The binder covers a patch on a DinB family protein from Saprospirales, where helices with small and nonpolar side chains lie beside a short strand and loops carrying prolines, aromatic rings and arginines. The binder itself is a helical miniprotein of 73 residues, ending in a loop-like tail. Every structure and outcome described here is computed rather than measured.

Target sequence: MKAFFLTAVALLFAGAAFTQPLTKADRKAAIKYINWSNKELKKSLKGLTAEQLNWKPGEDRWSPQDCMYHIAFSEGALRGALDQALAAPADPAAKAALEVTDEQVKMMITDRSNPVKTAQPFEPQNTGFKSLEAAKAAFKERRAMLIDLVKKADPDMRNHIVTLPFGKLDAYQFVLFIAGHTNRHTLQIEEVKASPGYPVGK

Starting binder sequence: MEGERYQEFLELLEEAFDESKSEEEREEALERAREIAEGDDFMSAIYRFYEAKGTFTRDSIPEVLNGMVSSSR

Co-folded model of the target and the binder:
């Protein structure tokens, strides 16, 4: 009687399939999304008068200028969080456990149907910007640095994790989150511009 | 941002809100944390969030990120 010898299924091939390096296509897609986010913001602010830029739809609500101050501040602060995640050790197991897709991240951050109050330190009056032009200049510089990061990122980027209260993202997804956050507030600017009582300008 | 500067900053925040420390030790740590954070947007955000909150744990830092990305006031 011969004992039955079953060859165990090797899981080594499955493990290798979990760690995909960044491709040129991935980098191009992120840069395209970043540039789109920047163009949409520029369009939303183009041609606004001082009255329009400073108009608030309510006492506790933000003007288009308030949104721009917050966007510029957030670009710097969110980049700092990204840099900390990239400096931390890679965590391929945490990456392999993630189920969120790149498209779901973009949809999640741009969805305004469930508004949440901004924490007091990050409100527009606390950003430190003294003018719209200062905020725009800071944003332009910080956005250029984000694009440069994507171009130069280690192919291993997706093995670095950013933790948020509602879940975890890989570092590439957090780049999409940063750009999408800008678009979230661009949509807020458009909502302000569509509000009853918004000044018509010229 | 440098990893050593960031770790020193977090250690100072832990000390600043550690009730086993004297009031003088906590105040000195908080002032030092503020100084380290100057010129860095992320550390400044963290500093201001926890100064306002009055407590600090490293596990709660994700709440700072959520507070930045919220869209209404």
């Amino acid at each position: 009687m011969k004992a039955f010898f079953l060859t165990a299924v090797a899981l080594l091939f499955a493990g290798a399939a979990f760690t995909q390096p960044l491709t040129k296509a991935d980098r191009k897609a992120a840069i395209k999304y970043i540039n789109w986010s920047n163009k949409e913001l520029k369009k939303s602010l183009k041609g606004l008068t001082a009255e329009q830029l400073n108009w608030k739809p309510g006492e506790d609500r933000w003007s288009p200028q308030d949104c721009m101050y917050h966007i510029a501040f957030s670009e710097g602060a969110l980049r700092g969080a990204l840099d900390q995640a990239l400096a931390a050790p890679a965590d391929p197991a945490a990456k392999a456990a993630l189920e969120v897709t790149d498209e779901q991240v973009k949809m999640m951050i741009t969805d305004r149907s469930n508004p949440v109050k901004t924490a007091q330190p990050f409100e527009p009056q606390n950003t430190g910007f003294k003018s719209l032009e200062a905020a725009k200049a800071a944003f332009k510089e910080r956005r250029a640095m984000l694009i440069d990061l994507v171009k130069k990122a280690d192919p291993d980027m997706r093995n670095h994790i950013v933790t948020l209260p509602f879940g975890k993202l890989d570092a590439y997804q957090f780049v999409l989150f940063i750009a999408g956050h800008t678009n979230r507030h661009t949509l807020q600017i458009e909502e302000v511009k569509a509000s009853p009582g918004y000044p018509v300008g010229k | 941002m440098e990893g050593e500067r960031y770790q020193e900053f977090l250690e100072l925040l832990e000390e600043a809100f550690d009730e086993s420390k004297s009031e003088e030790e906590r105040e000195e740590a908080l002032e030092r944390a503020r100084e380290i954070a100057e010129g860095d947007d992320f550390m400044s955000a963290i500093y201001r969030f926890y100064e306002a909150k009055g407590t600090f744990t490293r596990d709660s830092i994700p709440e700072v990120l959520n507070g930045m990305v919220s869209s209404s006031r």

Is predicted binding worse or better with Arg73→Ala? Neither; it is about the same. The binder's last residue only grazes target Asp60 and Arg61, so its long side chain probably contributes little. The alanine backbone hydrogen-bonds to Arg61, and binder Ser72 picks up contacts with target Asp60 and Trp62, without net benefit. The starting binder remains the working design.

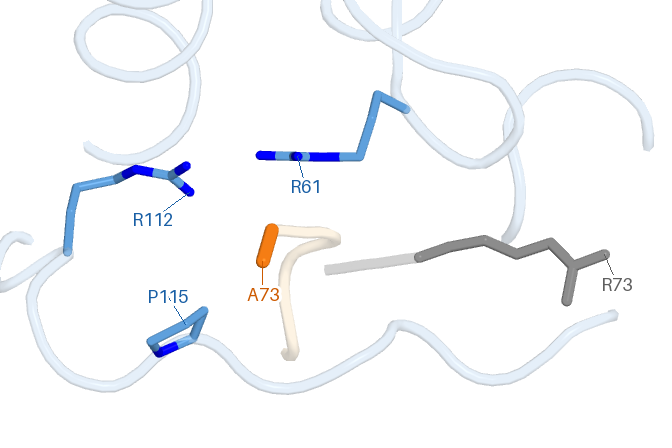
Arg73→Ala near target Arg61, Arg112 and Pro115, with the old binder laid onto the new pose, the old side chain gray, the new one orange and target residues blue. Dashes in these pictures mark polar contacts in a single prediction; the discussion ignores those that don't recur across predictions.

If Phe42→Lys/Ser70→Asn were made, would binding suffer? Yes, it is predicted to suffer badly. Binder Phe42, in helix 3, lies against target Ala77, Gly80, Ala81 and Gln84, while Ser70 in the tail touches target Val116 and Thr118. The mutant has no reliable placement. Lysine's charge may suit that largely nonpolar helix face poorly, but the two effects cannot be separated.

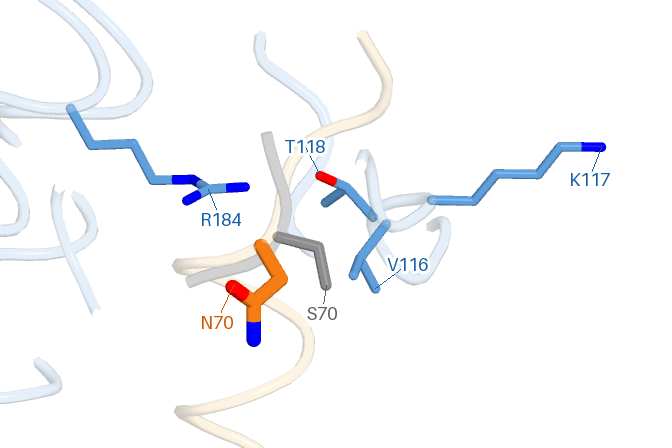
Ser70→Asn with target Val116, Lys117, Thr118 and Arg184.

Is the Val69→Gly/Ser70→Arg version a better binder than the working design? No, it is predicted to be far poorer. Binder Val69 nestles against target Leu78, Phe177 and His181. Glycine removes that side chain and makes the tail more flexible, which could explain why no dependable pose emerges, although the neighboring arginine may also matter.

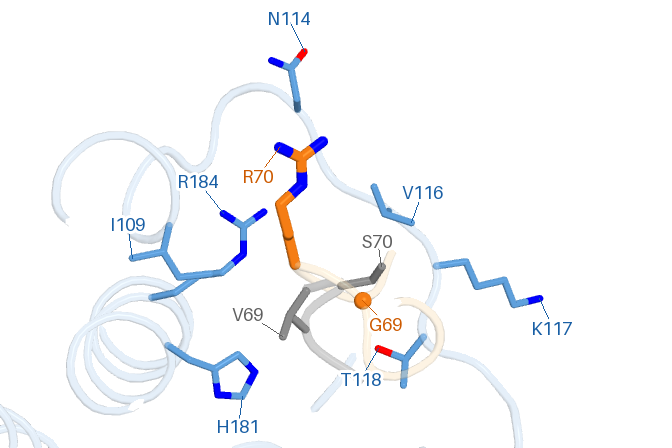
Val69→Gly/Ser70→Arg with target Ile109, Val116, His181 and Arg184.

Does Ala45→Leu/Ser70→Leu make modelled binding worse or better? Much worse. Binder Ala45, in helix 3, sits against target Phe122, and binder Ser70 lies along the same target loop. Both small residues become bulkier, so crowding is plausible, but the complex is too uncertain to show it.

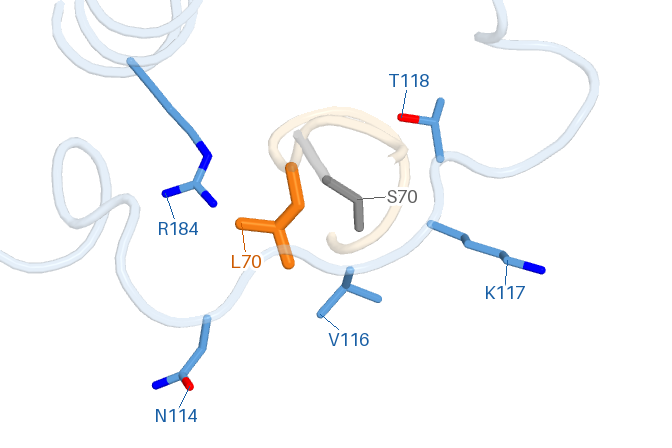
Ser70→Leu with target Asn114, Val116, Thr118 and Arg184.

Would binding suffer with Phe42→Val/Arg48→Lys? Yes, severely, according to the prediction. Binder Arg48, also in helix 3, rests on target Pro121 and hydrogen-bonds to the backbone of Asn126. Lysine keeps the charge with less reach, and valine covers less of the target helix than phenylalanine. Either loss could contribute, and no trustworthy pose is available to tell them apart.

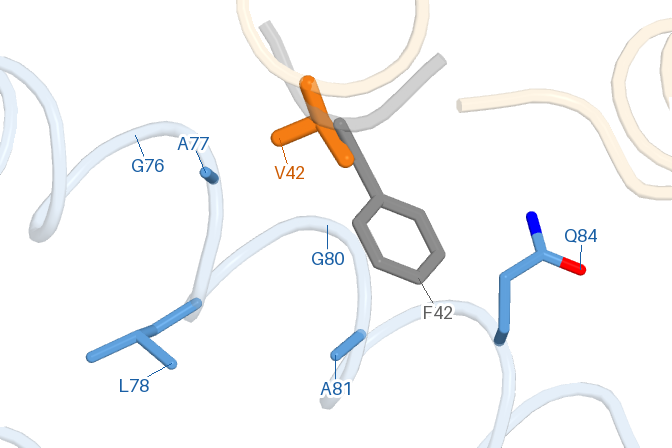
Phe42→Val, laid onto the earlier design's pose, with target Ala77, Gly80, Ala81 and Gln84.

Does Met1→His/Leu65→Met give a better binder? No, a poorer one is predicted, with an uncertain placement. Binder Met1 has no lasting contact with the target, whereas Leu65, in helix 4, touches target Ala81 and Leu164. Trading that branched side chain for flexible methionine is the likelier cause, though it is not tested alone.

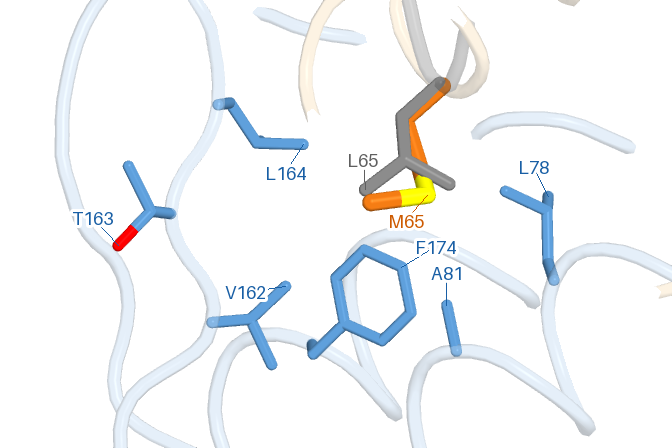
Leu65→Met with target Leu78, Ala81, Leu164 and Phe174.

Is binding expected to be worse or better with Asp41→Gln/Val69→Thr? Far worse. Binder Asp41, in helix 3, lies on target Gly76 and Ala77 and forms a salt bridge with Arg142. Glutamine gives up the charge, while threonine brings a hydroxyl to the mostly nonpolar surroundings of binder position 69. Either might explain why the design finds no convincing pose.

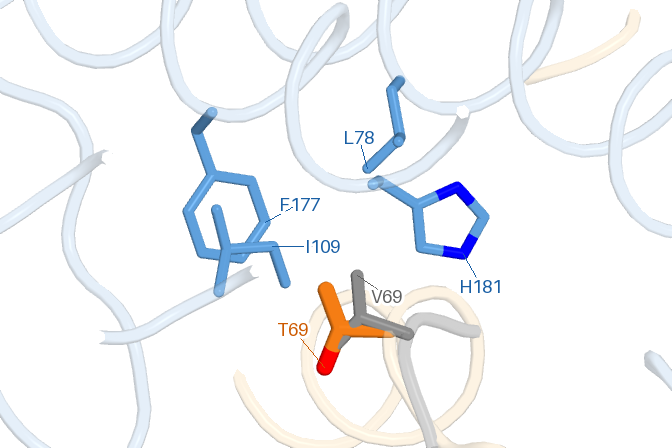
Val69→Thr with target Leu78, Ile109, Phe177 and His181.

If Phe42→Tyr were made, would binding suffer? No, predicted binding actually improves. Tyrosine covers the same target residues as phenylalanine: Ala77, Gly80, Ala81 and Gln84. Glycine and alanine leave a shallow surface on a helix, where a flat ring can lie close. The unchanged contacts do not explain why the added hydroxyl helps. Tyr42 joins the working design.

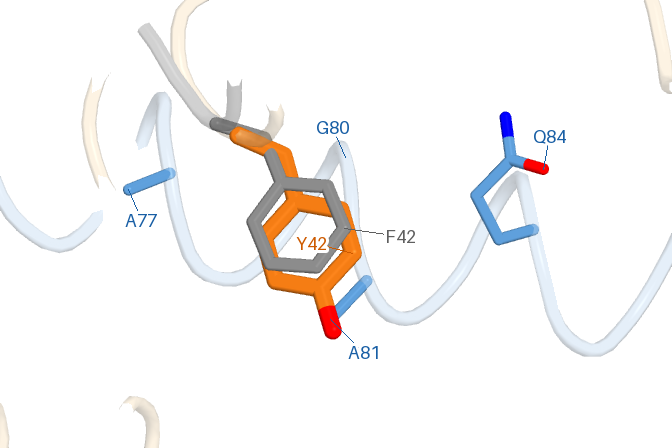
Phe42→Tyr with target Ala77, Gly80, Ala81 and Gln84.

Is the Pro62→Val/Val69→Phe version better than this new working design? No, its computed binding is far poorer. Binder Pro62, in helix 4, meets target Thr163, Leu164 and Pro165. Binder Val69 is by now surrounded by target Leu78, Ile109, Phe177 and His181, where phenylalanine may be too large. Losing the proline could also hurt, and the mutant cannot be placed with confidence.

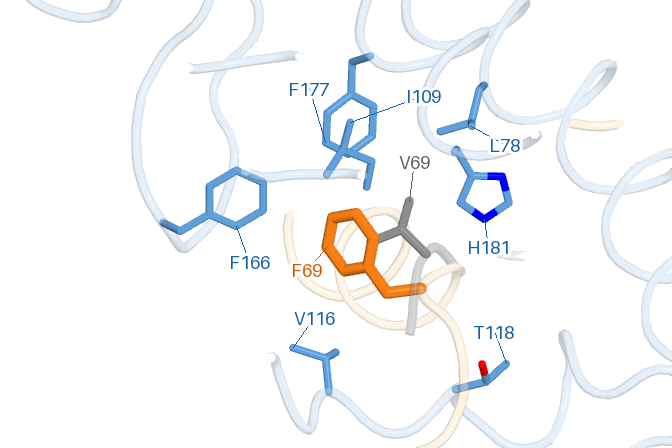
Val69→Phe with target Leu78, Ile109, Phe166, Phe177 and His181.

Is predicted binding worse or better with Tyr6→Asn? Worse. Binder Tyr6, in helix 1, leans on target Gln84. Asparagine keeps that contact and even adds a hydrogen bond to it. A surface hydrogen bond has to compete with water, so it may not repay the loss of a broad aromatic ring.

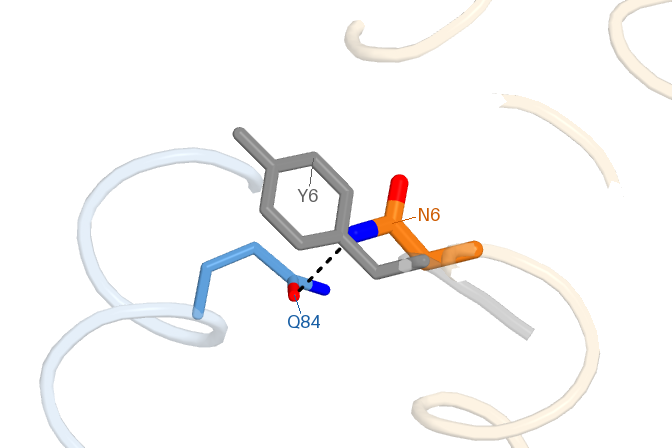
Tyr6→Asn with target Gln84.

Would Tyr6→Gln/Tyr42→Glu harm binding? Yes, greatly, in the model. Both binder rings that touch target Gln84 disappear, and no clear pose remains. Glutamate also offers a charge to a glycine and alanine surface with little to balance it, a likely cost, though its share of the loss is unknown.

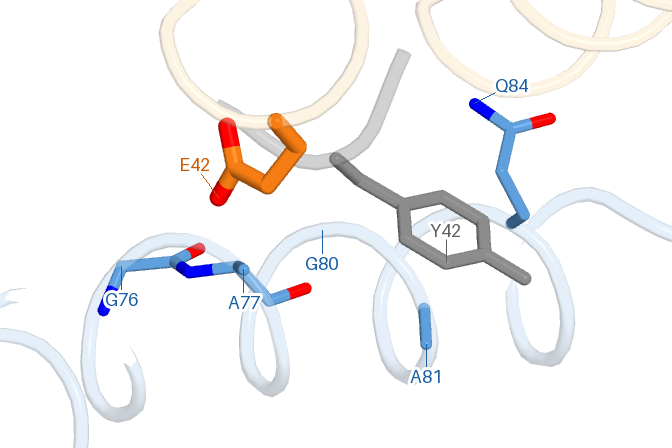
Tyr42→Glu, laid onto the earlier design's pose, with target Ala77, Gly80, Ala81 and Gln84.

Does Tyr42→Ile/Asn66→Tyr improve on the working design? No, it is predicted to bind far more poorly. Binder Asn66, just after helix 4, touches target Pro165, and tyrosine adds considerable bulk there. Isoleucine keeps binder position 42 nonpolar but lacks a flat ring, hinting that shape matters. With two mutations and an unreliable pose, that remains an inference.

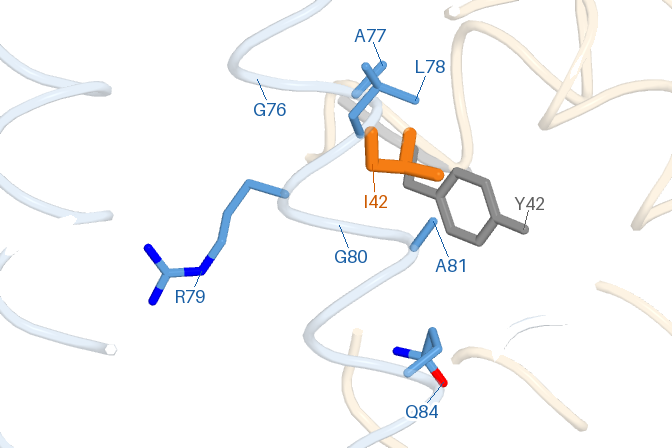
Tyr42→Ile, laid onto the earlier design's pose, with target Ala77, Gly80, Ala81 and Gln84.

Does modelled binding get worse or better with Arg48→Phe/Leu65→Val? Worse. Binder Phe48 only brushes target Pro121 and cannot supply arginine's hydrogen bond to the Asn126 backbone. Binder Val65 keeps contact with target Leu164 but exchanges Ala81 for Phe174. The lost bond, the altered packing or both may be responsible.

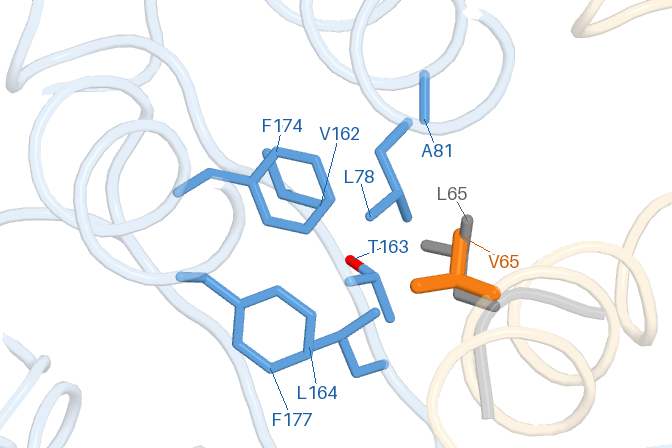
Leu65→Val with target Leu78, Ala81, Leu164 and Phe174.

If Met68→Val/Ser72→Asp were made, would binding suffer? No, it is predicted to improve. In the tail, Ser72 rests on target Trp62, whereas Asp72 forms a salt bridge with target Arg112, touches Pro115 and hydrogen-bonds through its backbone to Gln188. Binder Val68 keeps methionine's contacts with target Leu78 and Phe122, leaves Ala77, and moves its backbone hydrogen bond from His70 to His181. Binder Arg73 also gains a backbone bond with target Thr118.

The new charge pair is an appealing explanation, but neither mutation is tested alone. Both are carried forward.

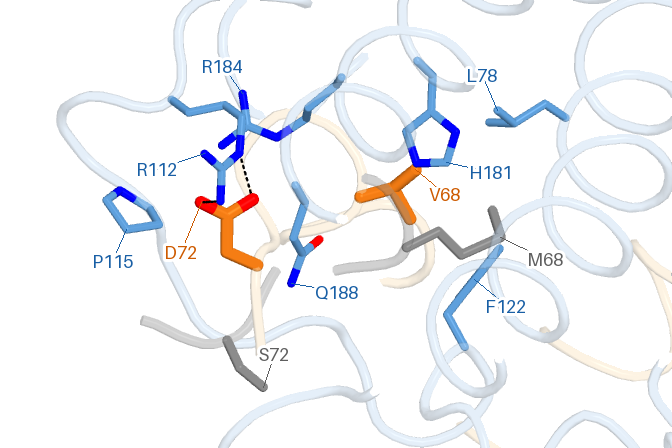
Met68→Val/Ser72→Asp with target Leu78, Arg112, Phe122, His181 and Gln188.

Is the Arg48→Leu version a better binder than the updated working design? No, it is expected to be poorer. Leucine still lies against target Pro121, but the hydrogen bond to the Asn126 backbone is gone. This single mutation suggests that arginine's polar tip supplies something that nonpolar contact alone does not.

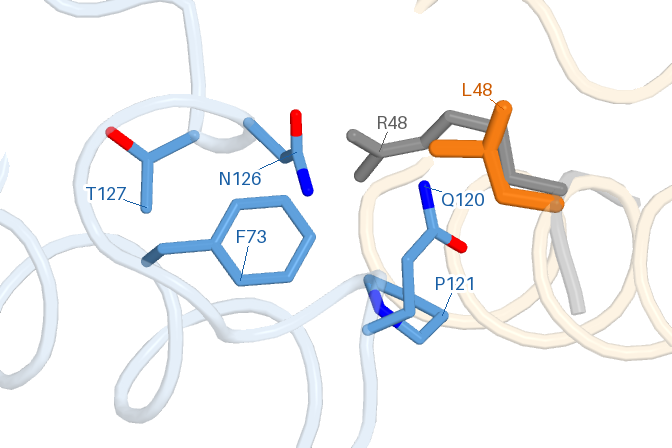
Arg48→Leu with target Phe73, Pro121 and Asn126.

Is predicted binding worse or better with Val69→Ala/Ser70→Arg? Better. Binder Ala69 loses valine's contact with target Ile109, keeps Phe166 and Phe177, and gains a backbone hydrogen bond to Arg184. Binder Arg70 retains the backbone bonds that serine now makes to target Val116 and Arg184, while also lying along Asn114 and Val116 and bonding to the Asn114 backbone. Binder Asp72 gains a backbone bond with target Val116, and binder Val68 loses its bond to His181.

Arg70 fares badly in the earlier pairing with Gly69, so context evidently matters. Alanine may preserve enough packing and stiffness, or the intervening mutations may position the tail differently. Both mutations enter the working design.

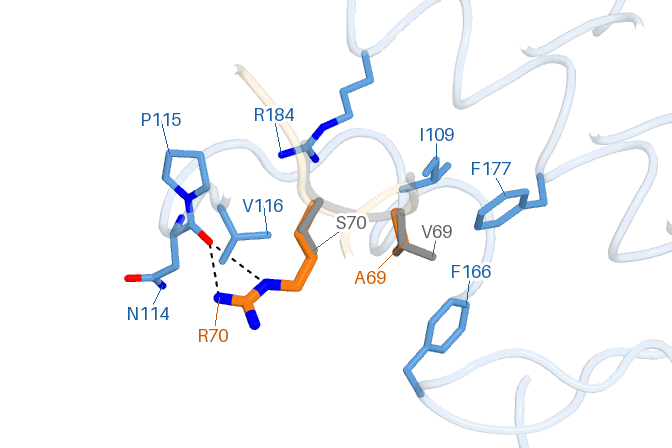
Val69→Ala/Ser70→Arg with target Asn114, Val116, Phe166, Phe177 and Arg184.

Would binding suffer with Asp72→Tyr/Arg73→Met? Yes, the predicted loss is large. Binder Asp72 now forms salt bridges with target Arg112 and Arg184, and binder Arg73 touches Lys117 and pairs backbones with Thr118. Tyrosine merely skims target Val116, and methionine makes no stable contact. The whole binder shifts, with its Asp41 and Ala45 leaving target Phe73, which suggests that the end of the tail helps anchor the pose. Neither mutation is kept.

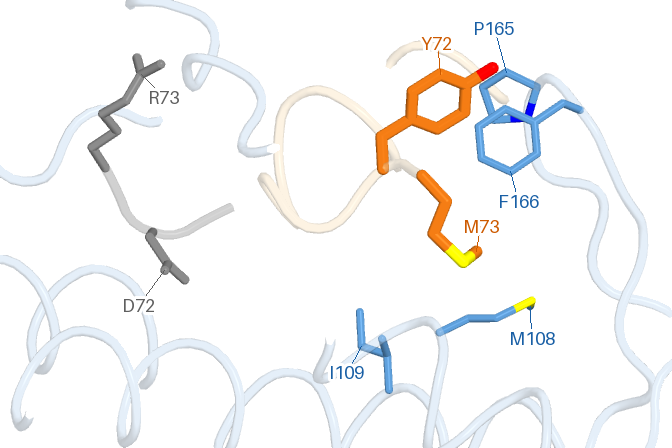
Asp72→Tyr/Arg73→Met, with the old binder laid onto the new pose, near target Met108, Ile109, Pro165 and Phe166.

The best design overall carries Phe42→Tyr/Met68→Val/Val69→Ala/Ser70→Arg/Ser72→Asp. It is predicted to bind far better than the starting binder, and its interface is modelled with confidence.

Final binder sequence: MEGERYQEFLELLEEAFDESKSEEEREEALERAREIAEGDDYMSAIYRFYEAKGTFTRDSIPEVLNGVARSDR

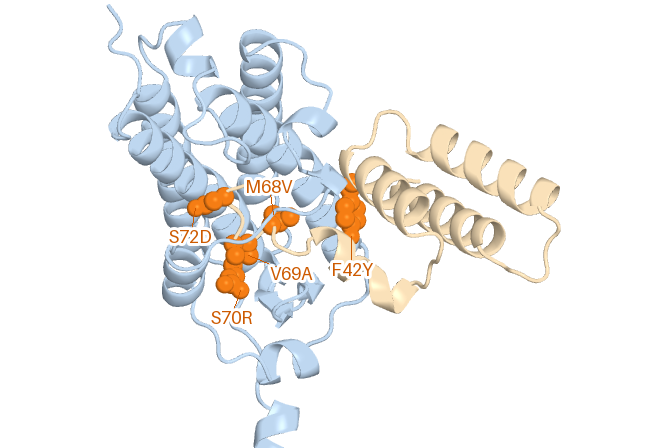
The whole final complex, with the target pale blue, the binder pale orange and side chains that differ from the start as orange spheres.

For this target, the predictions favor a helical body packed against nonpolar surface, together with a tail held by hydrogen bonds and salt bridges. On the body, they favor an aromatic ring at binder position 42, preferably tyrosine, over target Ala77, Gly80 and Ala81, and tyrosine at position 6 beside target Gln84. Arginine is preferred to leucine at position 48, although it is not among the final model's contacts. The best design also keeps acidic Asp41 facing target Arg142, small Ala45, and nonpolar Pro62 and Leu65, though these are tested only in paired mutations.

In the tail, the favored combination has compact nonpolar residues at 68 and 69 against target Phe122, Phe166 and Phe177, arginine at 70 along target Asn114 and Val116, and aspartate at 72 between target Arg112 and Arg184. Designs that lose the ring at 42, put glycine, threonine or phenylalanine at 69, or replace the charged tail end with bulky neutral residues are all predicted to bind far worse. Each involves two mutations, so the blame is uncertain, but these are the changes to avoid first.